# Interface determinants of a two-helix minibinder against a MerR family regulator

## Target and binding site

The target is a MerR family transcriptional regulator from Hyphomicrobiales, possibly one domain of the full protein. MerR family proteins are DNA-binding regulators of transcription.

Target sequence: MSRVFGVSLRTLRFYEDRGLIKPRREGNARYYRASDRIRMEMILKGKKLGFTLTEIQDLIGGKGTTETVDLEDQLNPQQIVTQISHLERQRNEIDGAIERLRATQSRLAQGVAA

Starting binder sequence: SSEAERRRRELRRAEEAIRIVKEMIDELEEMLARGDISGDERRVIREMIEELERILRILYEIEWRLL

This is the structural model for those sequences.
């Protein structure tokens, strides 16, 4: 799967964890079904066309595992700026929100632990 | 290249943030399971979980773009 589609194992794990592909597990091995190959093609095309993760999840979940979706027929994919500087800025803003929530959580944990 | 290094670094940072957020959600849910929390505290904790879940979805979108 990784070699066939030119994606890293990290990428495949991310897709699996997000429910985009559903390999069978037998022991320590993963076996990819024909439906997983169809899903991989849709994922890679959707990414190239600028669909968000949420949009791809909705399209794949709504069509079943064996049905091909023509992504070019979908109206108005959300355009997302992929420049690394914008992603860094967005993540930095999120870090600040996480830090504030952690401080609140710590205060609550101290009050509850009594 | 320098852009590829920045993307790999941001991937690691996004994965770290995801782990932290999931851990925070787990701890807040454990606090809700305790029987000694006031109604006001329960509301605050639930609002925090909702905000953390929103943050998590944004982090997954960032990771999607970086991969």
């Amino acid at each position: 799967m990784s070699r066939v589609f030119g994606v890293s194992l990290r990428t495949l794990r991310f897709y699996e964890d997000r429910g985009l592909i559903k390999p069978r597990r037998e022991g320590n091995a993963r076996y990819y079904r024909a439906s997983d190959r169809i899903r991989m093609e849709m994922i890679l095309k959707g990414k190239k066309l600028g669909f968000t993760l949420t949009e791809i999840q909705d399209l794949i979940g709504g069509k079943g595992t064996t049905e091909t979706v023509d992504l070019e027929d979908q109206l108005n994919p959300q355009q997302i700026v992929t420049q690394i500087s914008h992603l860094e800025r967005q993540r930095n803003e999120i870090d600040g929100a996480i830090e504030r929530l952690r401080a609140t959580q710590s205060r609550l944990a101290q009050g509850v632990a009594a | 290249s320098s852009e590829a290094e920045r993307r790999r670094r941001e991937l690691r940072r996004a994965e770290e943030a995801i782990r932290i957020v999931k851990e925070m959600i787990d701890e807040l849910e454990e606090m809700l399971a305790r029987g000694d929390i006031s109604g006001d505290e329960r509301r605050v904790i639930r609002e925090m979980i909702e905000e953390l879940e929103r943050i998590l979805r944004i982090l997954y979108e960032i990771e999607w773009r970086l991969l």

The binder is a 67-residue minibinder with two helices. Its site on the target has two parts. One is a long helix running from about Ile84 to Ala109, with a nonpolar stripe (Ile94, Ile98, Leu101) flanked by charged residues such as Glu88 and Arg91. The other is a cluster nearer the N-terminus, where Phe14, Tyr15, Ile43, Leu53 and Ile56 form a largely nonpolar pocket beside Arg10, Arg18 and Lys47.

In the starting design, binder helix 1 brings mostly charged residues to the long helix, and binder helix 2 lines up nonpolar ones. Binder Trp64, near the end of helix 2, sits in the pocket.

Both the structures and the outcomes below are computed: each comparison rests on interface scores taken from predicted complexes, not on measured binding. Each variant is compared with the parent sequence, the best design up to that point.

## Met24→Leu with Arg65→Ala

Binder Met24, on helix 1, touches target Leu101, Arg102 and Gln105, and its backbone hydrogen-bonds to Gln105. Arg65, near the end of helix 2, lies against target Ile80 and Leu87.

The variant is superior by the score and becomes the parent sequence. Leu24 keeps Arg102 and Gln105, Ala65 keeps Leu87, and Trp64 now also reaches Ile80. A likely reason is that a small neutral residue suits this nonpolar spot better than a charged one, though the two substitutions are not separated.

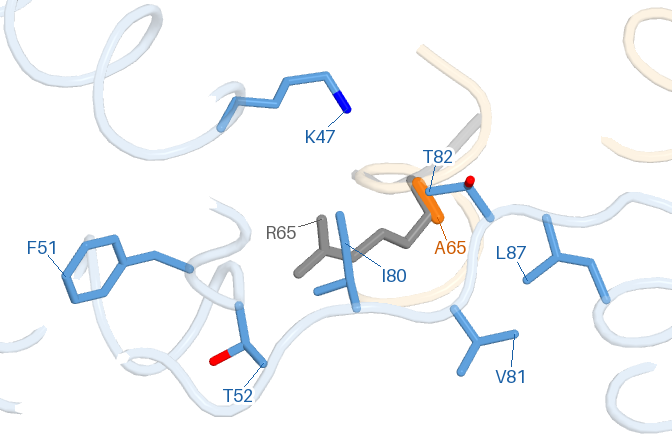
Close-up of Arg65→Ala, with the old side chain in gray, the new one in orange and target residues including Ile80, Thr82 and Leu87 in blue. The close-ups each come from a single predicted structure, whose polar contacts are dashed; some don't hold up in repeat predictions, and the text doesn't count them.

## Arg7→Trp with Ala65→His

In the parent sequence, the side chain of binder Arg7 hydrogen-bonds to the backbone of target Thr82 and lies against Ile84. Ala65 touches only Leu87.

Predicted affinity decreases sharply, and the parent sequence stands. Trp7 still meets Ile84 but loses the hydrogen bond, while His65 adds contact with Thr82. Binder Arg13 gains a salt bridge with Asp95 as Glu10 loses its own with Arg91. The lost hydrogen bond at position 7 may contribute to the decline.

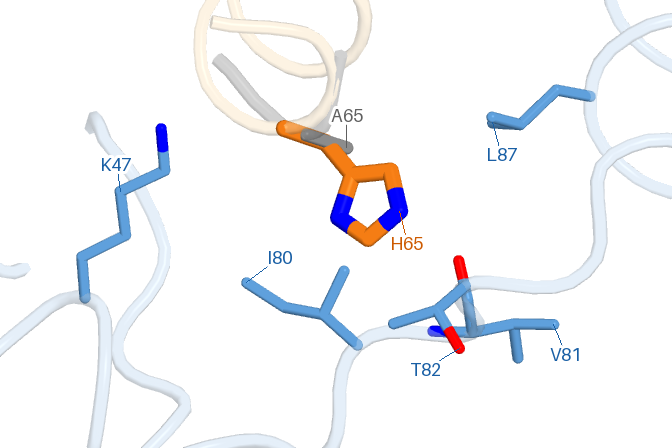
Close-up of Ala65→His, with target residues including Ile80, Thr82 and Leu87.

## Met48→Thr with Tyr60→Leu

Both residues are on binder helix 2. Met48 touches target Leu101, Thr104 and Gln105; Tyr60 contacts Arg18 and hydrogen-bonds to it.

This variant falls far behind in the prediction and is not adopted. The model does not place it reliably, so its new contacts cannot be read. Leucine has no group to hydrogen-bond with Arg18, which may be part of the problem.

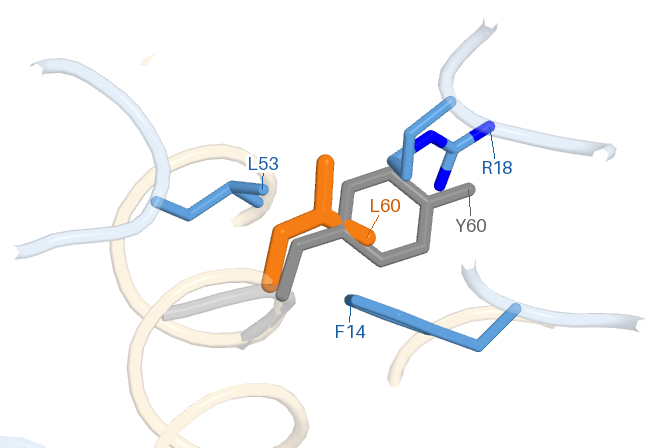
Close-up of Tyr60→Leu, with target residues Phe14, Arg18 and Leu53.

## Glu10→Asn with Glu27→Gln

Binder Glu10 forms a salt bridge with target Arg91 and touches Ile84, although it also sits near the like-charged Glu88. Glu27, farther along helix 1, only grazes Gln105.

The pair is expected to reduce affinity by a wide margin, so the parent sequence is kept. No dependable pose comes with the result. Asparagine carries no charge to pair with Arg91, a plausible contributor.

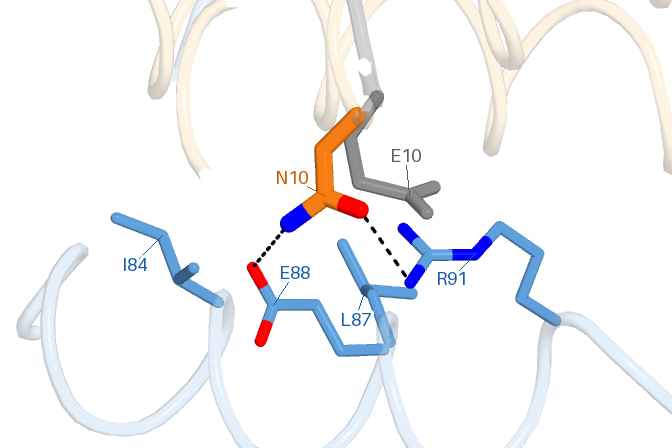
Close-up of Glu10→Asn, with target residues Ile84, Leu87, Glu88 and Arg91.

## Arg7→Leu with Ile62→Val

Arg7 again supplies its hydrogen bond to the backbone of target Thr82 and its contact with Ile84. Ile62, on binder helix 2, lies against Gln90 and Arg91.

By the score, the variant is greatly inferior, and the parent sequence is unchanged. Its interface is too uncertain to describe. Leucine cannot replace arginine's hydrogen bond, which may account for some of the loss; the share due to Val62 is unknown.

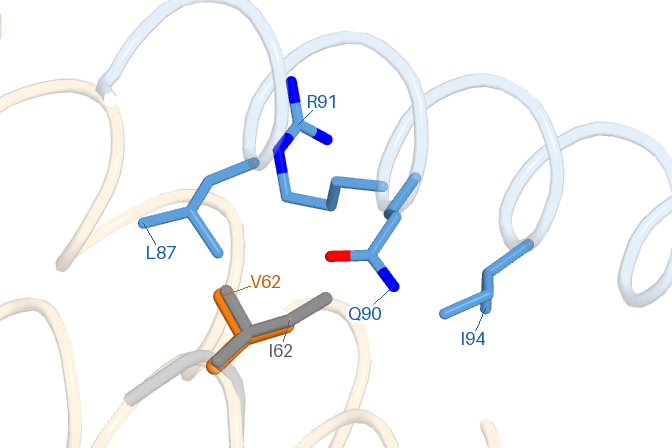
Close-up of Ile62→Val, with target residues Leu87, Gln90, Arg91 and Ile94.

## Leu24→Val with Ile62→Val

Binder Leu24 covers target Arg102 and Gln105, while Ile62 covers Gln90 and Arg91. Both substitutions shorten a nonpolar side chain.

Predicted affinity again decreases strongly, and neither change is carried forward. The predicted complex is not firm enough to show what the valines touch. Reduced nonpolar bulk is a possible reason, but the result cannot be assigned to either position.

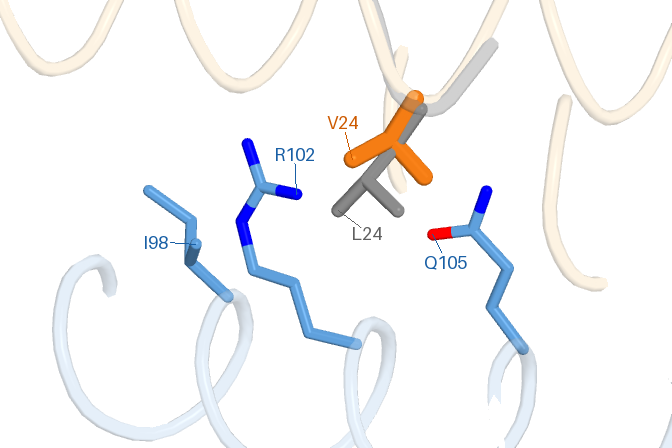
Close-up of Leu24→Val, with target residues Ile98, Arg102 and Gln105.

## Glu15→Tyr with Trp64→Val

Binder Glu15 forms a salt bridge with target Arg10. Trp64 fills the pocket, touching Phe14, Tyr15, Ile43, Lys47, Thr52, Leu53, Ile56 and Ile80; its side chain hydrogen-bonds to the backbone of Phe51, and its own backbone hydrogen-bonds to Lys47.

The variant comes out far behind, leaving the parent sequence in place. Its pose is unreliable. Valine is much smaller than tryptophan and cannot make the side-chain hydrogen bond, so an underfilled pocket is a reasonable inference.

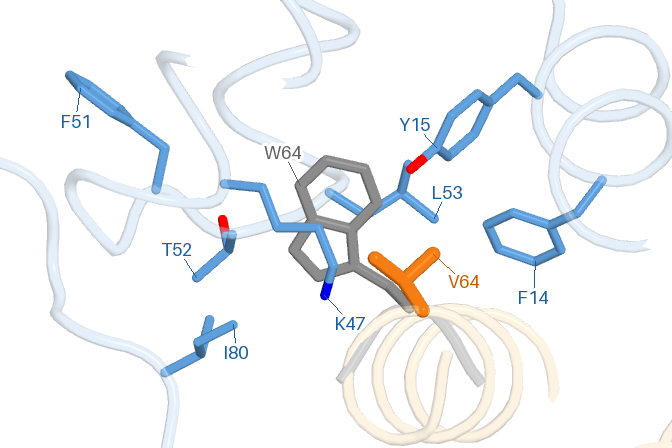
Trp64→Val laid onto the earlier design's pose, with target residues including Phe14, Tyr15, Phe51 and Leu53.

## Glu15→Met with Leu24→Ala

Glu15 is the binder's partner for target Arg10, and Leu24 makes nonpolar contact with Arg102 and Gln105.

A large reduction in affinity is expected, and the parent sequence remains the reference. Once more, the contacts of the new residues cannot be assigned with confidence. Methionine has no charge to offer Arg10, which may matter here, but alanine's smaller size at position 24 is tested at the same time.

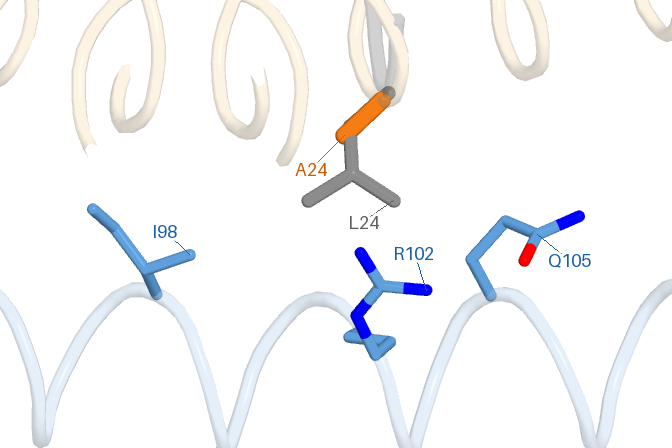
Leu24→Ala laid onto the earlier design's pose, with target residues Ile98, Arg102 and Gln105.

## Leu52→Gly with Glu63→Asp

On binder helix 2, Leu52 lies against target Leu101, and Glu63 touches Phe14.

The variant is inferior by the score, a plain loss rather than a large one, and is set aside. Gly52 scarcely reaches Leu101, whereas Asp63 keeps its contact with Phe14. Arg7 loses both Thr82 and Ile84, even as Arg13 gains a salt bridge with Asp95. The missing side chain at position 52 is the likelier weakness, though the pair is not separated.

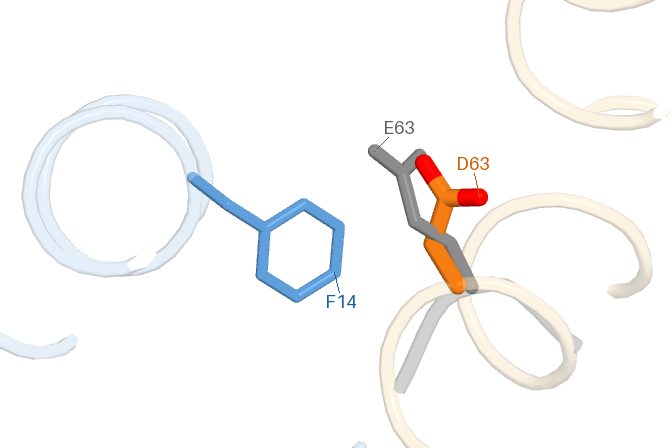
Close-up of Glu63→Asp, with target residue Phe14.

## Glu10→Gln with Leu24→Tyr

Glu10 is the binder's salt-bridge partner for target Arg91, and Leu24 sits over Arg102 and Gln105. Glutamine is close to glutamate in size but neutral; tyrosine is larger than leucine and aromatic.

In the prediction this variant lags far behind, so the parent sequence is retained. There is no trustworthy model of the altered interface. Loss of the charge facing Arg91 is one possible cause, and excess bulk at position 24 cannot be excluded.

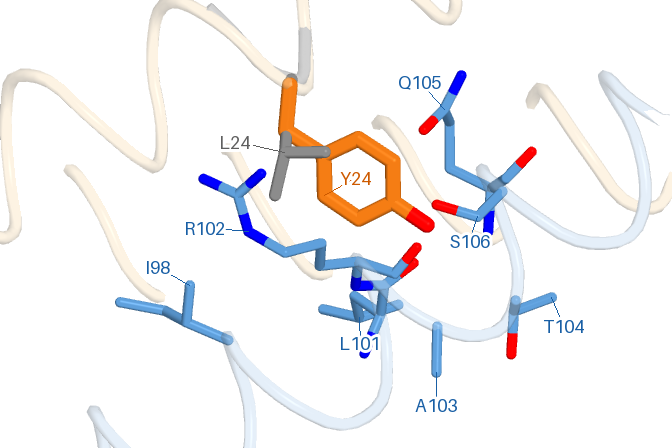
Leu24→Tyr laid onto the earlier design's pose, with target residues including Ile98, Leu101, Arg102 and Gln105.

## Arg13→Leu with Trp64→His

Binder Arg13 touches target Arg91 despite their like charges. Trp64 occupies the pocket around Phe14, Tyr15 and Leu53.

Predicted affinity decreases greatly, and the parent sequence carries on. The new side chains have no confident placement. Histidine is aromatic but smaller and more polar than tryptophan, so it probably fills the nonpolar pocket less well. Whether Leu13 helps or harms remains open.

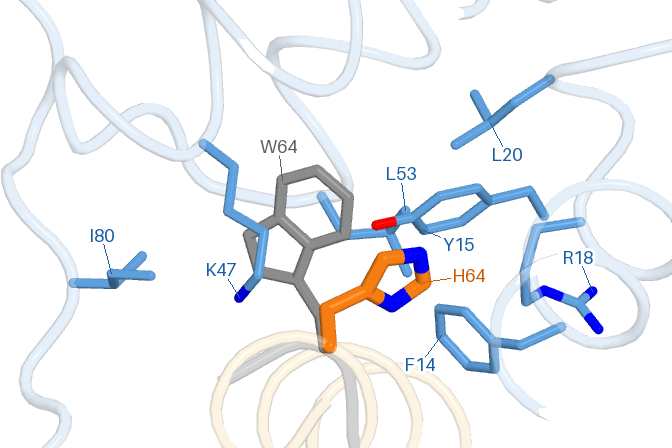
Trp64→His laid onto the earlier design's pose, with target residues including Phe14, Tyr15, Lys47 and Leu53.

## Glu51→Ile with Leu52→Ala

These neighboring residues on binder helix 2 both contact target Leu101.

The variant is inferior by a large margin and is not adopted. Ile51 still touches Leu101, but Ala52 hardly does. Elsewhere, Glu10 loses contact with Arg91, and Trp64 loses Ile80. The shorter side chain at position 52 plausibly weakens the nonpolar contact, although Ile51 may also contribute.

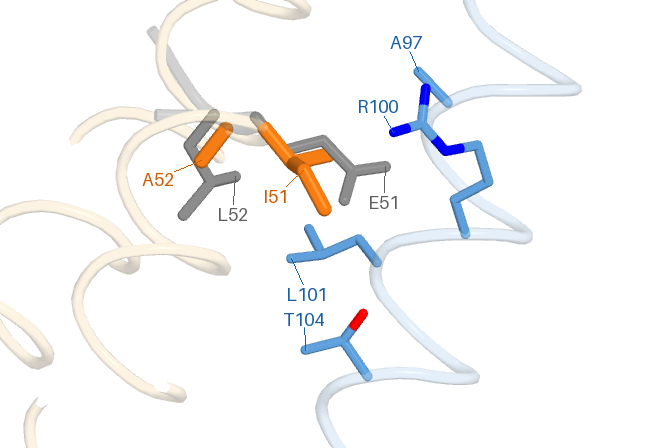
Glu51→Ile and Leu52→Ala, with the old binder laid onto the new pose and target residues Ala97, Arg100, Leu101 and Thr104.

## Glu27→Pro with Tyr60→Arg

Glu27 lies within binder helix 1 and has only marginal contact with target Gln105. Tyr60 hydrogen-bonds to target Arg18.

Affinity is expected to be much reduced, and the parent sequence holds its place. The predicted pose gives no firm contacts. Proline commonly disrupts a helix when placed inside it, which offers a likely reason; Arg60 also puts a second positive charge near Arg18.

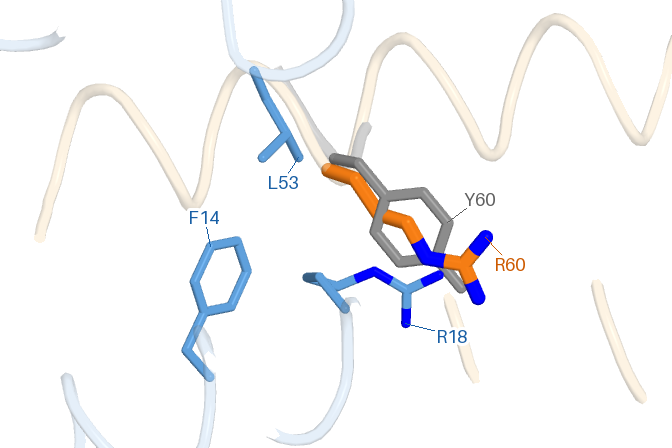
Close-up of Tyr60→Arg, with target residues Phe14, Arg18 and Leu53.

## Glu10→Lys with Leu11→Ile

Glu10 pairs with target Arg91 while lying near Glu88. Its neighbor Leu11 rests against target Arg10.

The score places this variant well below the parent sequence, which is therefore kept. The model leaves the new contacts unresolved. Lysine reverses the charge that pairs with Arg91, so repulsion there may outweigh any attraction to Glu88.

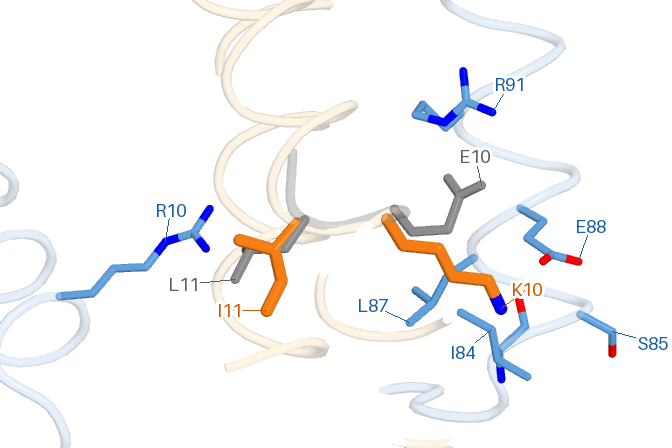
Glu10→Lys and Leu11→Ile laid onto the earlier design's pose, with target residues including Arg10, Ile84, Glu88 and Arg91.

## Leu11→Ile with Leu59→Gln

Leu11 contacts target Arg10 from binder helix 1, and Leu59 contacts target Ile94 from helix 2.

This combination trails badly in the prediction and goes no further. Its interface cannot be described reliably. Glutamine's polar end is a poorer match than leucine for nonpolar Ile94, a tentative explanation because Ile11 changes too.

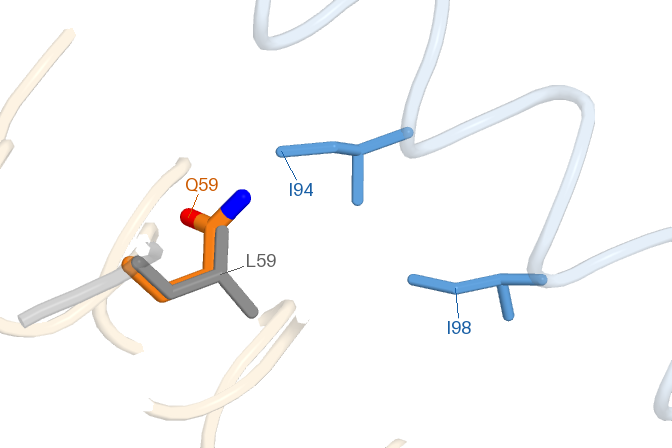
Close-up of Leu59→Gln, with target residues Ile94 and Ile98.

## Arg6→Asn with Trp64→Arg

Binder Arg6 forms a salt bridge with target Glu88 and touches Ile84. Trp64 holds the pocket, with Lys47 at its side.

The predicted loss of affinity is large, and the parent sequence stays. No secure pose is available. A positive charge in a largely nonpolar pocket that also contains Lys47 is probably unfavorable, while Asn6 gives up the charge that pairs with Glu88.

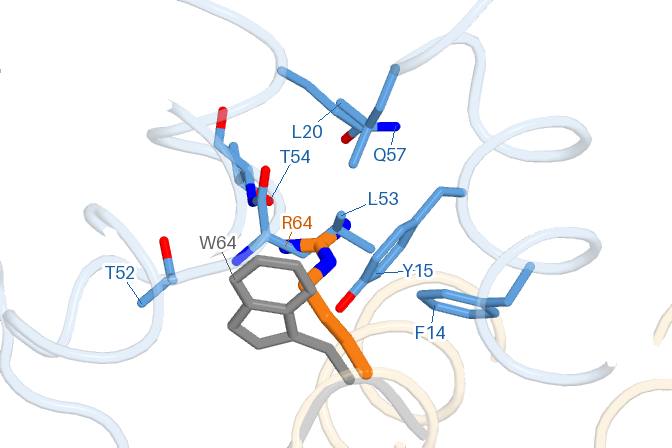
Trp64→Arg laid onto the earlier design's pose, with target residues including Phe14, Tyr15, Thr52 and Leu53.

## Ala14→Thr with Ile58→Gln

Binder Ala14, on helix 1, makes only slight contact with target Arg91. Ile58, on helix 2, touches Gln90 and Ile94.

The variant comes out ahead and becomes the parent sequence. Thr14 hydrogen-bonds to Arg91, and Gln58 keeps Ile94 but loses Gln90. Arg13 gains a salt bridge with Asp95, while Glu10 loses its salt bridge with Arg91. The new hydrogen bond from Thr14 is a plausible source of the gain, but the benefit cannot be divided between the substitutions.

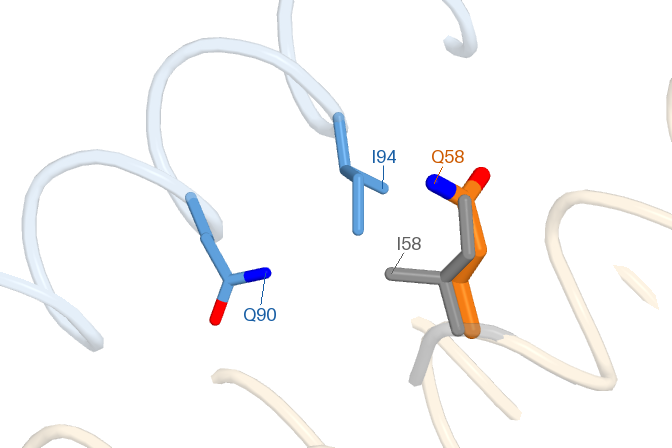
Close-up of Ile58→Gln, with target residues Gln90 and Ile94.

## Glu10→Gln with Ala65→Lys

In the new parent sequence, Glu10 touches target Ile84 and Glu88 but no longer pairs with Arg91. Ala65 contacts Leu87.

The variant is inferior by the score, though not drastically, and the parent sequence is retained. Gln10 keeps both contacts and removes the like charge near Glu88. Lys65 adds Thr82, and Ile62 gains Leu87, while Ile45 loses Leu108. These contacts do not clearly explain the decline.

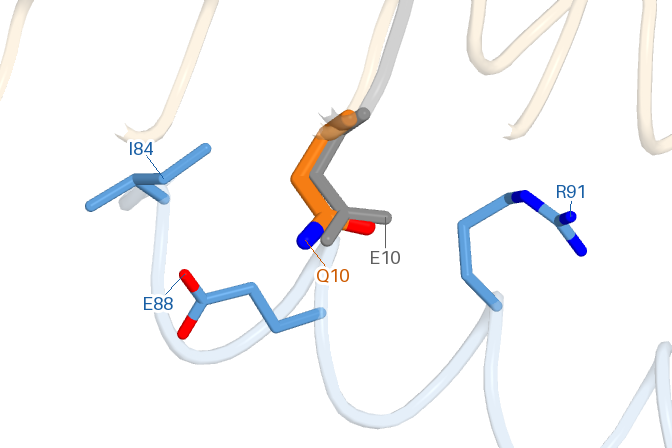
Close-up of Glu10→Gln, with target residues Ile84, Glu88 and Arg91.

## Best design

The best design combines Met24→Leu, Arg65→Ala, Ala14→Thr and Ile58→Gln. Its predicted affinity is much higher than that of the starting design, and its modelled interface is confident.

Final binder sequence: SSEAERRRRELRRTEEAIRIVKELIDELEEMLARGDISGDERRVIREMIEELERILRQLYEIEWALL

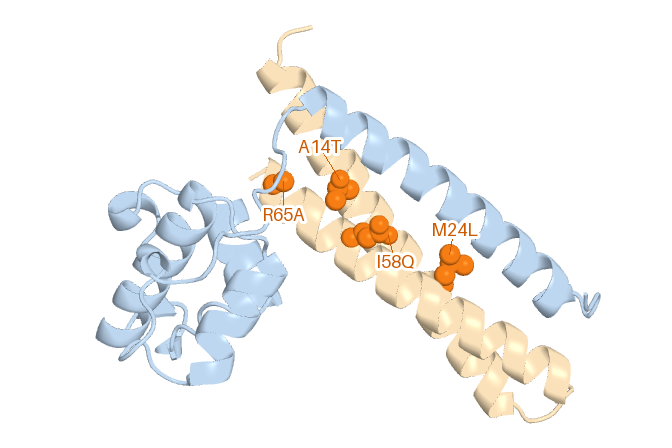
The whole final complex, with the target in pale blue, the binder in pale orange and the side chains that differ from the start shown as orange spheres.

## What this target favors in a binder

The predictions favor a large aromatic residue in the pocket around Phe14, Tyr15 and Leu53. Trp64 fills it, and every variant with valine, histidine or arginine there falls far behind, though always alongside a second substitution.

Along Ile94, Ile98 and Leu101, they favor nonpolar side chains such as Leu52, Ile55 and Leu59. Shortening Leu52 is unfavorable in both pairs tested. The stripe is not uniformly strict, since Gln58 appears in the best design. Leucine at position 24 also belongs to that design, while valine, alanine and tyrosine there all occur in losing pairs.

Around the edge, complementary charge and hydrogen bonding appear useful: Arg6 and Arg9 with Glu88, Glu15 with Arg10, Arg7 with the backbone of Thr82, Tyr60 with Arg18, and Thr14 with Arg91. Glu10 is best left alone, although its salt bridge with Arg91 is not essential, because the best design lacks it. Near Leu87, alanine at position 65 is favored over the arginine, histidine and lysine tried.

The predictions advise against emptying the pocket, placing charge in it, trimming Leu52 or putting proline inside a helix. As nearly all of this evidence comes from paired substitutions, single changes would be needed to confirm each preference.